# Single-residue replacements in a nanobody against a bacterial Hcy-binding domain-containing protein

The target was a bacterial Hcy-binding domain-containing protein, possibly one domain of it.

Target sequence: MRIVCVETMIDLTEACCAVRGARRAARELGLAVEVMATLTYGPTPSGYRTAMGVDVPQTVAGLTRAGADVLGSNCGNGIEQMLPIAAAFRALTALPLLVQANAGLPVLEGGRAMFRQGPEDMARHVPSLALAGASIIGGCCGTGPAHIAALRRAVDAELGG

Starting nanobody (VHH), numbered sequentially: QVQLQESGGGLVQAGGSLRLSCAASGSTSGILFTDWDRQAPGKQRELVATILKNGYTSYADSVKGRFTISRDNAKNTVYLQMNSLKPEDTAVYYCNAYVARGGRRAEQYWGQGTQVTVSS

Folding the sequences together gives this model.
């Protein structure tokens, strides 16, 4: 299976163009391709939006029309903040949802943004995130092999394994 | 499989109103959202209005405030109420639906279209 990821997007038009481009290329090459597309949201007074002002309903309709197989969000937020985002997607679509959260909120250390959430603390939220509607769970800023291992264990336990 | 049938088109004077219907049949529970598109002679098809599964709606700028998309779930029918019609609204109006397919990319189904003609 071949996978194309369009991720960390804030401009819906650009994300949709990338998805359409991937779909066209797969068709022209005779390839079976899974196209995943995720945007980066932040909180605003009117709910979660990208820096370009795109909300979840706009994302669901736009990326679905463009031919994305998997929708979702990455970066910008720790795993707790991803819960309401995943729920907003799931309320509007049955398509698979990809969530790749940061390891907590950034803190400044020596003038640098550091992400300090530990692997077990992050993974503790996997059951809630899955119940909110996430299908595929991964990490973004601040996550390393230990975080991914903990997330995988938590996902396996949630599937009854 | 989803089948869509539009109705309600016709000839109307500028300033008038029409209500289009899009009746869905078949496996309608999988519908994620429904669009109304239109295509005027010699122009590309354009998106007019959208209604998502949970009732969220959006509109093209050219029709905001004049057109309203709505849904009657009991009848599996989506409506487009078109008020304050202008000659530039003249087009074939198509409904189309995006339907989930077993955890894979959504598939699009189209109706056959209904003609709306707005005279000055």
């Amino acid at each position: 299976m071949r996978i194309v990821c369009v991720e960390t997007m804030i401009d819906l038009t650009e994300a949709c163009c990338a998805v359409r481009g991937a779909r066209r290329a797969a068709r022209e090459l005779g390839l079976a391709v899974e196209v995943m597309a995720t945007l980066t949201y932040g909180p605003t007074p009117s709910g979660y939006r990208t820096a370009m002002g795109v909300d979840v309903p706009q994302t669901v309709a736009g990326l679905t029309r463009a031919g994305a197989d998997v929708l979702g969000s990455n970066c910008g937020n720790g795993i707790e903040q991803m819960l309401p985002i995943a729920a907003a997607f799931r309320a509007l679509t049955a398509l698979p949802l990809l969530v790749q959260a940061n390891a907590g909120l950034p803190v400044l250390e020596g003038g640098r943004a550091m992400f300090r959430q530990g692997p077990e603390d992050m993974a503790r939220h996997v059951p809630s995130l899955a119940l909110a509607g996430a299908s595929i769970i991964g990490g973004c800023c601040g996550t390393g092999p230990a975080h991914i291992a903990a997330l995988r264990r938590a996902v396996d336990a949630e599937l009854g394994g | 499989q989803v089948q869509l049938q539009e109705s309600g088109g016709g000839l109307v004077q500028a300033g008038g109103s029409l209500r289009l219907s899009c009746a869905a049949s078949g496996s309608t529970s999988g519908i994620l959202f429904t669009d109304w598109d239109r295509q005027a002679p010699g122009k590309q098809r354009e998106l007019v209005a959208t209604i998502l599964k949970n009732g969220y709606t959006s509109y093209a700028d050219s029709v905001k405030g004049r057109f309203t998309i709505s849904r009657d779930n009991a009848k599996n029918t989506v409506y487009l109420q078109m008020n304050s019609l202008k000659p530039e609204d003249t087009a074939v109006y198509y409904c189309n639906a995006y339907v989930a397919r077993g955890g894979r990319r959504a598939e699009q189904y189209w109706g056959q279209g209904t003609q709306v003609t707005v005279s000055s």

All structures and outcomes below were computed from models of the binding interface rather than measured.

## 1. Candidate p.Leu52Ile

Leu52, in the binder's CDR2, lay against the target's helical residues Pro57 and Leu92. The replacement p.Leu52Ile was a predicted loss for binding, so the starting design remained the template, meaning the best design so far. Isoleucine kept both contacts, but binder Leu32 lost its contact with target Leu95. Branching closer to the backbone may have shifted how the nanobody sat.

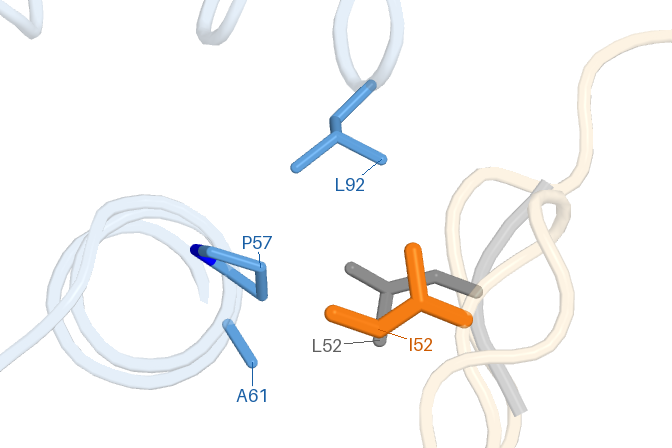
Close-up of p.Leu52Ile, with the old side chain gray, the new one orange, and target Pro57, Ala61 and Leu92 blue. Each close-up shows one of several predicted models, with close polar atoms joined by dashes; the text follows the consensus of the predictions, so the two can differ.

## 2. Candidate p.Arg105Asp

Arg105, in the binder's CDR3, touched target Gly67 and Asp69 and formed a salt bridge with the latter, while lying near the like-charged target Arg23. With p.Arg105Asp, the nanobody ranked far below the template in predicted binding. It could not be placed reliably on the target. Repulsion between the new carboxylate and Asp69 was a plausible cause.

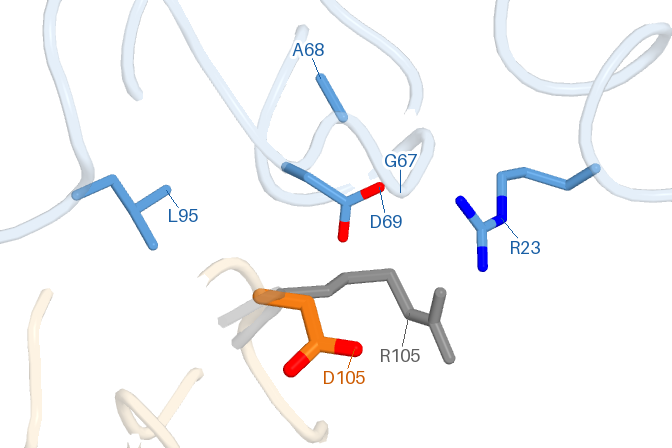
Close-up of p.Arg105Asp with target Arg23, Gly67 and Asp69.

## 3. Candidate p.Arg105Tyr

The same binder arginine, paired with target Asp69, was exchanged for an uncharged aromatic residue. As a result of p.Arg105Tyr, predicted affinity decreased. Tyrosine only grazed target Asp69 and Leu95, and the binder's framework residue Leu47 lost contact with target Arg65. The rigid ring apparently added bulk without finding a surface to cover.

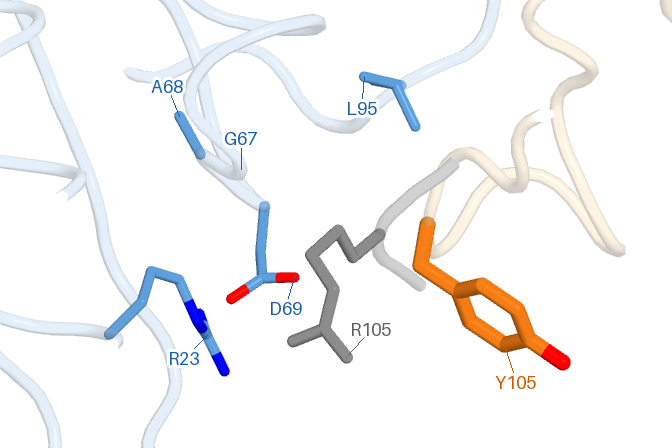
Close-up of p.Arg105Tyr with target Arg23, Asp69 and Leu95.

## 4. Candidate p.Gly55Asp

Gly55, in the binder's CDR2, had no consistent contact with the target. The replacement p.Gly55Asp was a computed gain for binding, and this candidate became the template. Aspartate made no lasting contact either. Binder Leu47 stopped touching target Arg65, binder Asn54 loosened from target Leu92, and binder Arg105 lost its salt bridge to target Asp69. The contacts did not explain the gain, although replacing a flexible glycine may have steadied the loop.

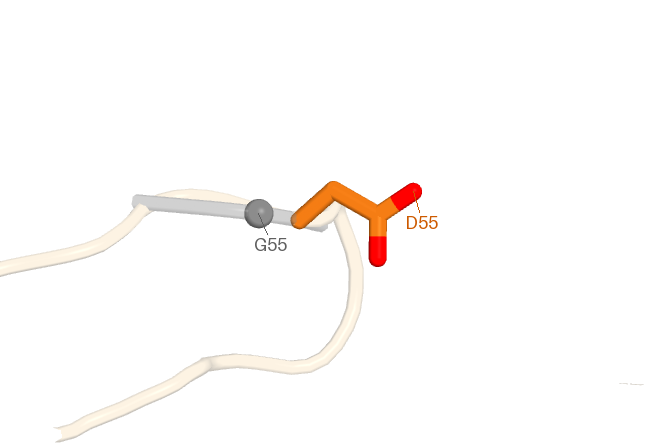
Close-up of p.Gly55Asp, with no target residue near enough to be drawn.

## 5. Candidate p.Thr50Val

Thr50, in the binder's CDR2, formed a hydrogen bond with Arg65 on a target helix. With p.Thr50Val, the nanobody was expected to rank far below the template as a binder. No dependable binding arrangement emerged. Valine has nearly the shape of threonine but carries a methyl in place of the hydroxyl, suggesting that a polar partner for Arg65 mattered here.

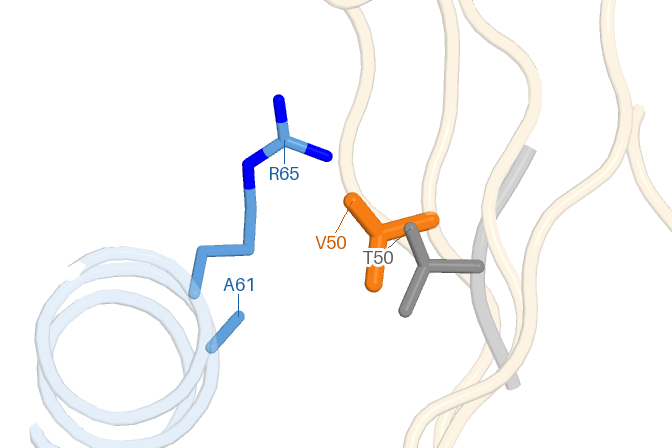
Close-up of p.Thr50Val with target Ala61 and Arg65.

## 6. Candidate p.Phe33Tyr

Phe33, in the binder's CDR1, rested on Ala61, Thr64 and Arg65, along one face of that target helix. As a result of p.Phe33Tyr, modelled affinity fell sharply. The nanobody's position on the target became uncertain. The added hydroxyl probably either crowded the helix or was buried without a hydrogen-bonding partner.

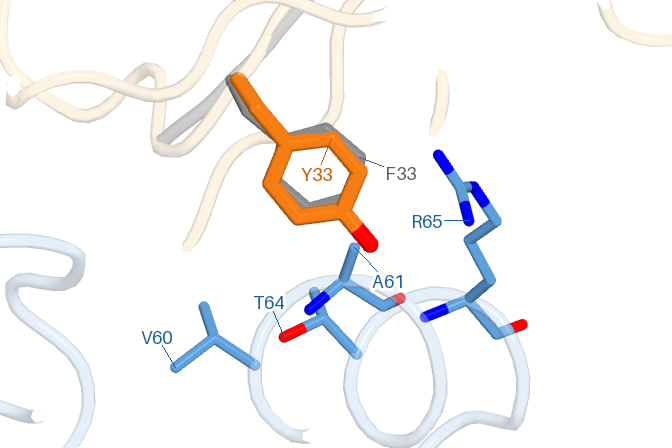
Close-up of p.Phe33Tyr laid onto the template's pose, with target Val60, Ala61, Thr64 and Arg65.

## 7. Candidate p.Arg105Phe

In the template carrying Asp55, binder Arg105 lay against target Gly67 and the like-charged Arg23, and its backbone hydrogen-bonded to target Asp69. The replacement p.Arg105Phe was a large predicted loss for binding. The complex could not be modelled with confidence. As with tyrosine, an aromatic ring seemed poorly suited to this charged patch.

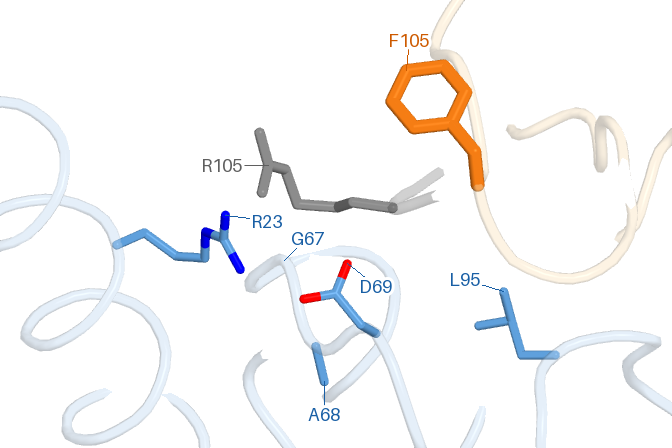
Close-up of p.Arg105Phe with target Arg23, Gly67 and Asp69.

## 8. Candidate p.Arg105Asp

Aspartate was tried again, now alongside Asp55, in place of the binder arginine that contacted target Arg23, Gly67 and Asp69. With p.Arg105Asp, the nanobody ranked far below the template in computed binding. Again it found no well-defined position. Any attraction to Arg23 was presumably outweighed by placing a negative charge beside Asp69.

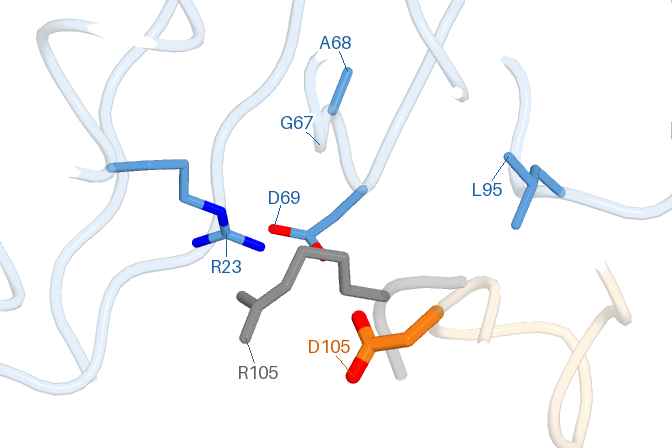
Close-up of p.Arg105Asp with target Arg23, Gly67, Ala68 and Asp69.

## 9. Candidate p.Asn54Gln

Asn54, in the binder's CDR2, only brushed the target's helical residues Ala91 and Leu92. As a result of p.Asn54Gln, predicted affinity increased, and the replacement joined Asp55 in the template. Glutamine settled against both residues, probably because its extra methylene gave it the necessary reach. Binder Leu47 regained contact with target Arg65, while binder Lys53 lost contact with target Thr93.

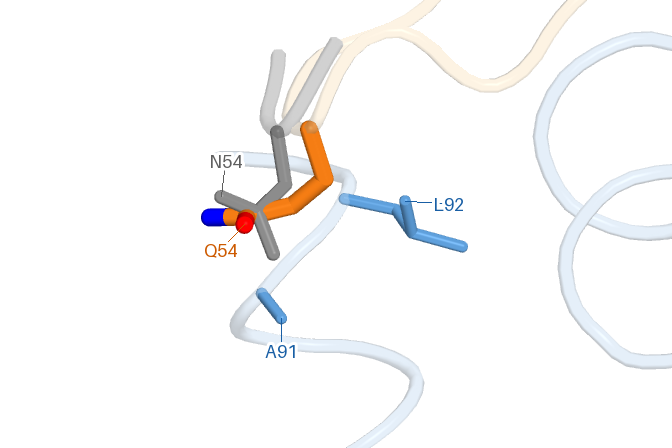
Close-up of p.Asn54Gln with target Ala91 and Leu92.

## 10. Candidate p.Tyr98Phe

Tyr98, in the binder's CDR3, leaned on target Thr64 and Arg65. The replacement p.Tyr98Phe was predicted to be about neutral for binding and was not carried forward. Phenylalanine preserved both contacts, although binder Gln54 no longer rested on target Ala91. The ring therefore appeared to do the work here, with little contribution from the hydroxyl.

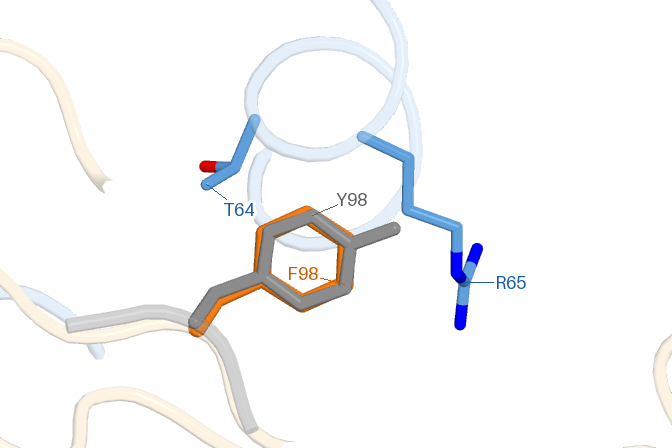
Close-up of p.Tyr98Phe with target Thr64 and Arg65.

## 11. Candidate p.Arg105Gly

Binder Arg105 now touched target Arg23, Gly67 and Asp69, retaining its backbone hydrogen bond to Asp69. With p.Arg105Gly, the nanobody was predicted to rank above the template as a binder, and it became the new template. Glycine formed a backbone-to-backbone hydrogen bond with Asp69. Nearby, binder Arg101 gained a salt bridge to Asp69, and binder Arg104 gained both packing and a salt bridge with Glu34 on a target strand. Removing the side chain may have relieved repulsion from Arg23 and let CDR3 bring its other arginines to the acidic residues.

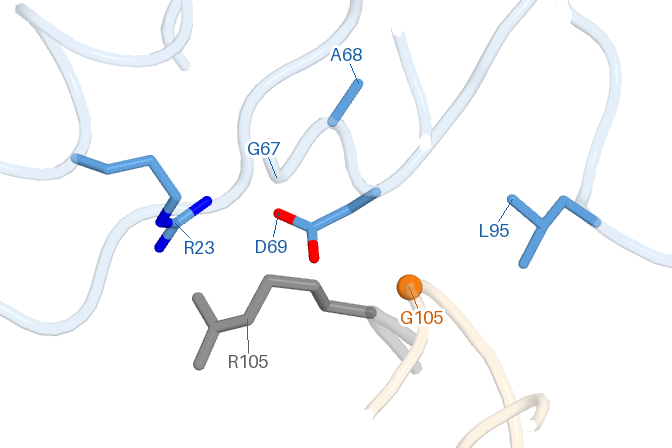
Close-up of p.Arg105Gly with target Arg23, Gly67 and Asp69.

## 12. Candidate p.Phe33Asn

A small polar amide replaced the ring of binder Phe33, which covered target Ala61, Thr64 and Arg65. In the model, p.Phe33Asn was a loss for binding. Asparagine hydrogen-bonded to the Ala61 backbone and touched Thr64, but no longer reached Arg65. Target Arg65 lost its hydrogen bond with binder Thr50 and gained a salt bridge with binder Asp37, while binder Leu52 picked up target Val60 and Ala61. These additions apparently did not make up for the ring's broad nonpolar surface.

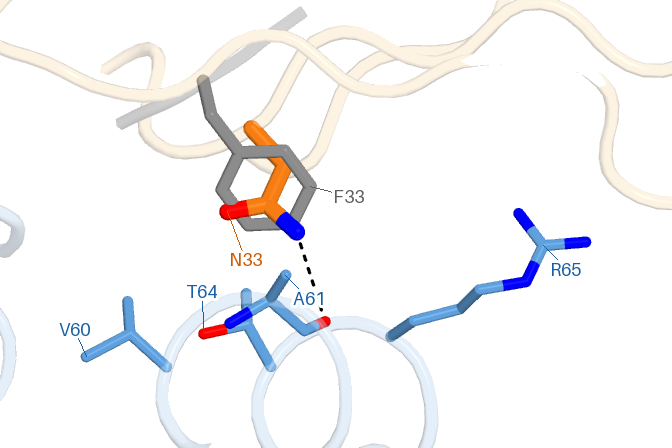
Close-up of p.Phe33Asn with target Val60, Ala61, Thr64 and Arg65.

## 13. Candidate p.Phe33Trp

Binder Phe33, seated on target Ala61, Thr64 and Arg65, was next exchanged for a larger aromatic residue. As a result of p.Phe33Trp, computed affinity dropped steeply. No trustworthy model of the complex was obtained. Together with the tyrosine result, this suggested a site with room for a phenyl ring and little more.

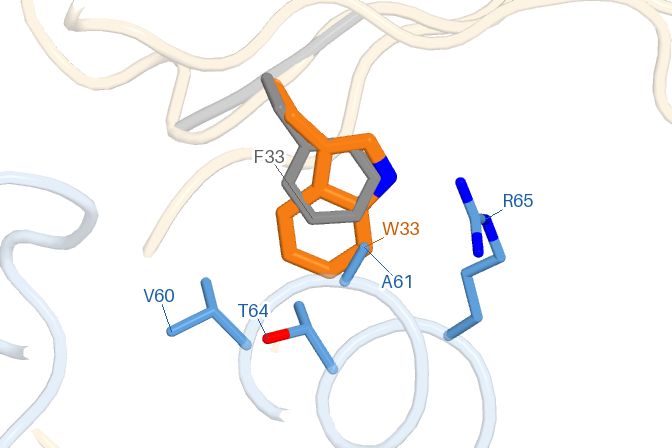
Close-up of p.Phe33Trp laid onto the template's pose, with target Val60, Ala61, Thr64 and Arg65.

## 14. Candidate p.Leu32Ala

Leu32, in the binder's CDR1, nestled against Ala94 and Leu95 in a target loop. With p.Leu32Ala, the nanobody ranked below the template in predicted binding. Alanine made only glancing contact with target Leu92. Binder Ala100 reached Leu95, and binder Leu52 exchanged target Leu92 for Val60. Binder Gln54 lost target Ala91, and binder Arg101 lost its salt bridge to target Asp69. A methyl group was probably too small to fill the space against the loop.

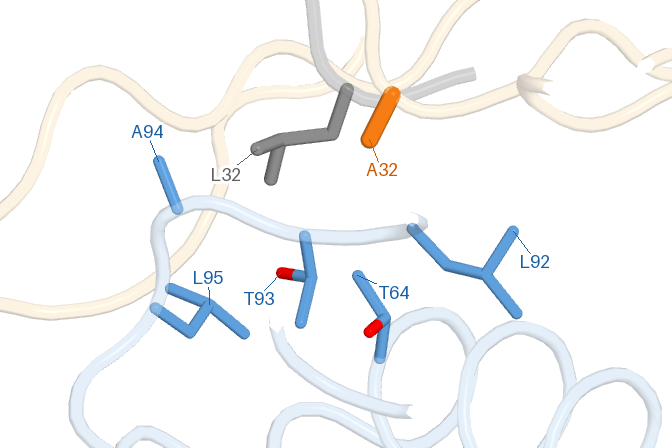
Close-up of p.Leu32Ala with target Leu92, Ala94 and Leu95.

## 15. Candidate p.Phe33Glu

An acidic side chain was placed where binder Phe33 met target Ala61, Thr64 and Arg65. The replacement p.Phe33Glu was a large computed loss for binding. Glutamate touched Ala61 and Thr64 but formed no salt bridge with Arg65, which paired with binder Asp37 and lost its hydrogen bond to binder Thr50. Binder Leu52 moved from target Pro57 and Leu92 to Val60 and Ala61. Partly burying an unpaired charge likely added to the cost of losing the ring.

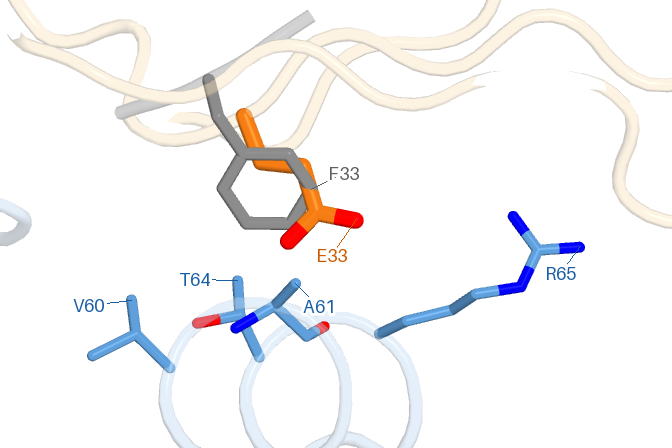
Close-up of p.Phe33Glu with target Val60, Ala61, Thr64 and Arg65.

## 16. Candidate p.Gly105Lys

Binder Gly105 met target Asp69 through a hydrogen bond between their backbones. After p.Gly105Lys, predicted affinity roughly held, and the template kept its glycine. Lysine lay against Asp69 and formed salt bridges with it and with target Glu34, while binder Leu52 gained contact with target Val60. However, binder Arg101 lost its bridge to Asp69, and binder Arg104 lost its packing against Glu34. Lysine thus seemed to take over its neighbors' partners with no net benefit.

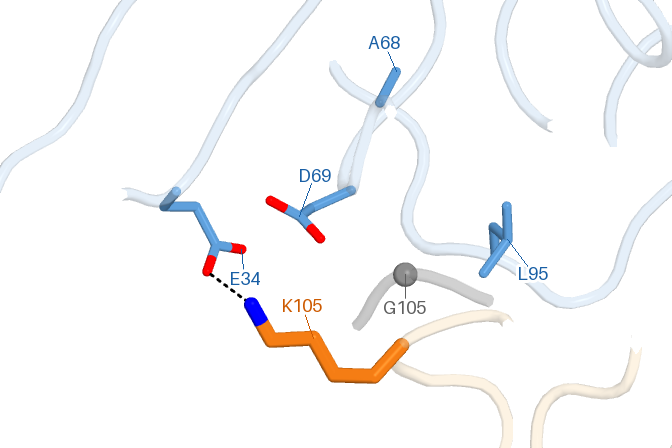
Close-up of p.Gly105Lys with target Glu34, Ala68, Asp69 and Leu95.

## 17. Candidate p.Phe33Tyr

Tyrosine was retried on the current template, in which binder Phe33 still contacted target Ala61, Thr64 and Arg65. With p.Phe33Tyr, the nanobody was again expected to rank far below the template as a binder. Its placement on the target was unresolved. The intervening changes in CDR2 and CDR3 had apparently not made the site more tolerant of a hydroxyl.

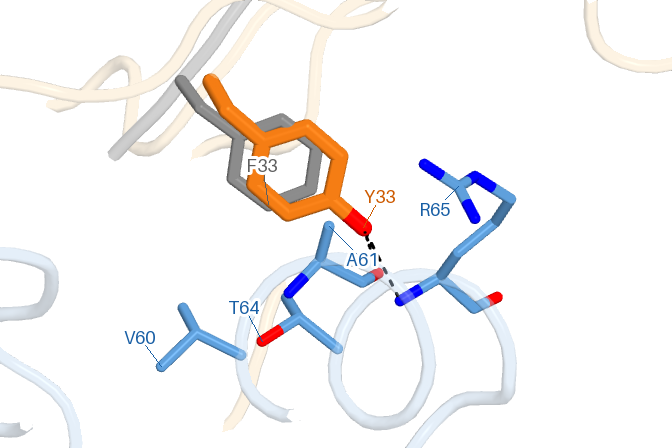
Close-up of p.Phe33Tyr laid onto the template's pose, with target Val60, Ala61, Thr64 and Arg65.

## Final design and the target's preferences

The best design was candidate 11, carrying p.Asn54Gln + p.Gly55Asp + p.Arg105Gly. It ranked far above the starting nanobody in predicted binding, and its interface was modelled with confidence.

Final sequence: QVQLQESGGGLVQAGGSLRLSCAASGSTSGILFTDWDRQAPGKQRELVATILKQDYTSYADSVKGRFTISRDNAKNTVYLQMNSLKPEDTAVYYCNAYVARGGRGAEQYWGQGTQVTVSS

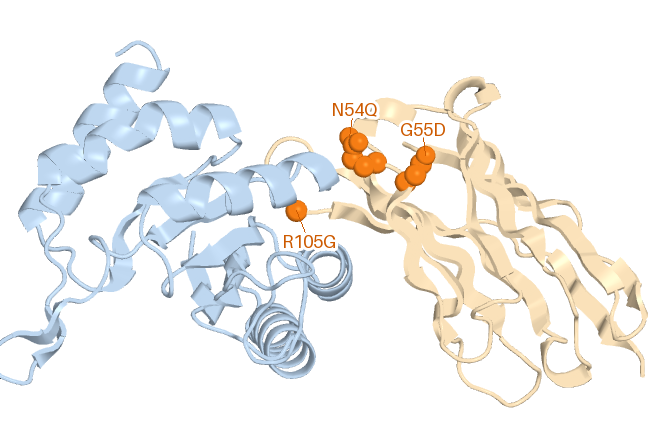
The whole final complex, with the target pale blue, the binder pale orange, and side chains differing from the start as orange spheres.

The predictions favored a close fit to the target helix bearing Ala61, Thr64 and Arg65. On the binder, this meant phenylalanine at 33, a hydrogen-bonding threonine at 50, and tyrosine or phenylalanine at 98. Binder Asp35 and Leu47 also engaged Arg65 but were never varied.

Around target Pro57 and the stretch from Ala91 to Leu95, the models preferred binder leucines at 32 and 52 and glutamine at 54, with further contacts from the unvaried Lys53 and Tyr56. Aspartate was favored at binder position 55 despite making no steady contact. Target Glu34 and Asp69 were well served by binder Arg104 and Arg101, with glycine at 105, although lysine there did about as well.

The predictions argued most strongly against tyrosine, tryptophan or glutamate at binder position 33, valine at 50, and aspartate or phenylalanine at 105. They also disfavored alanine at 32, asparagine at 33, isoleucine at 52 and tyrosine at 105.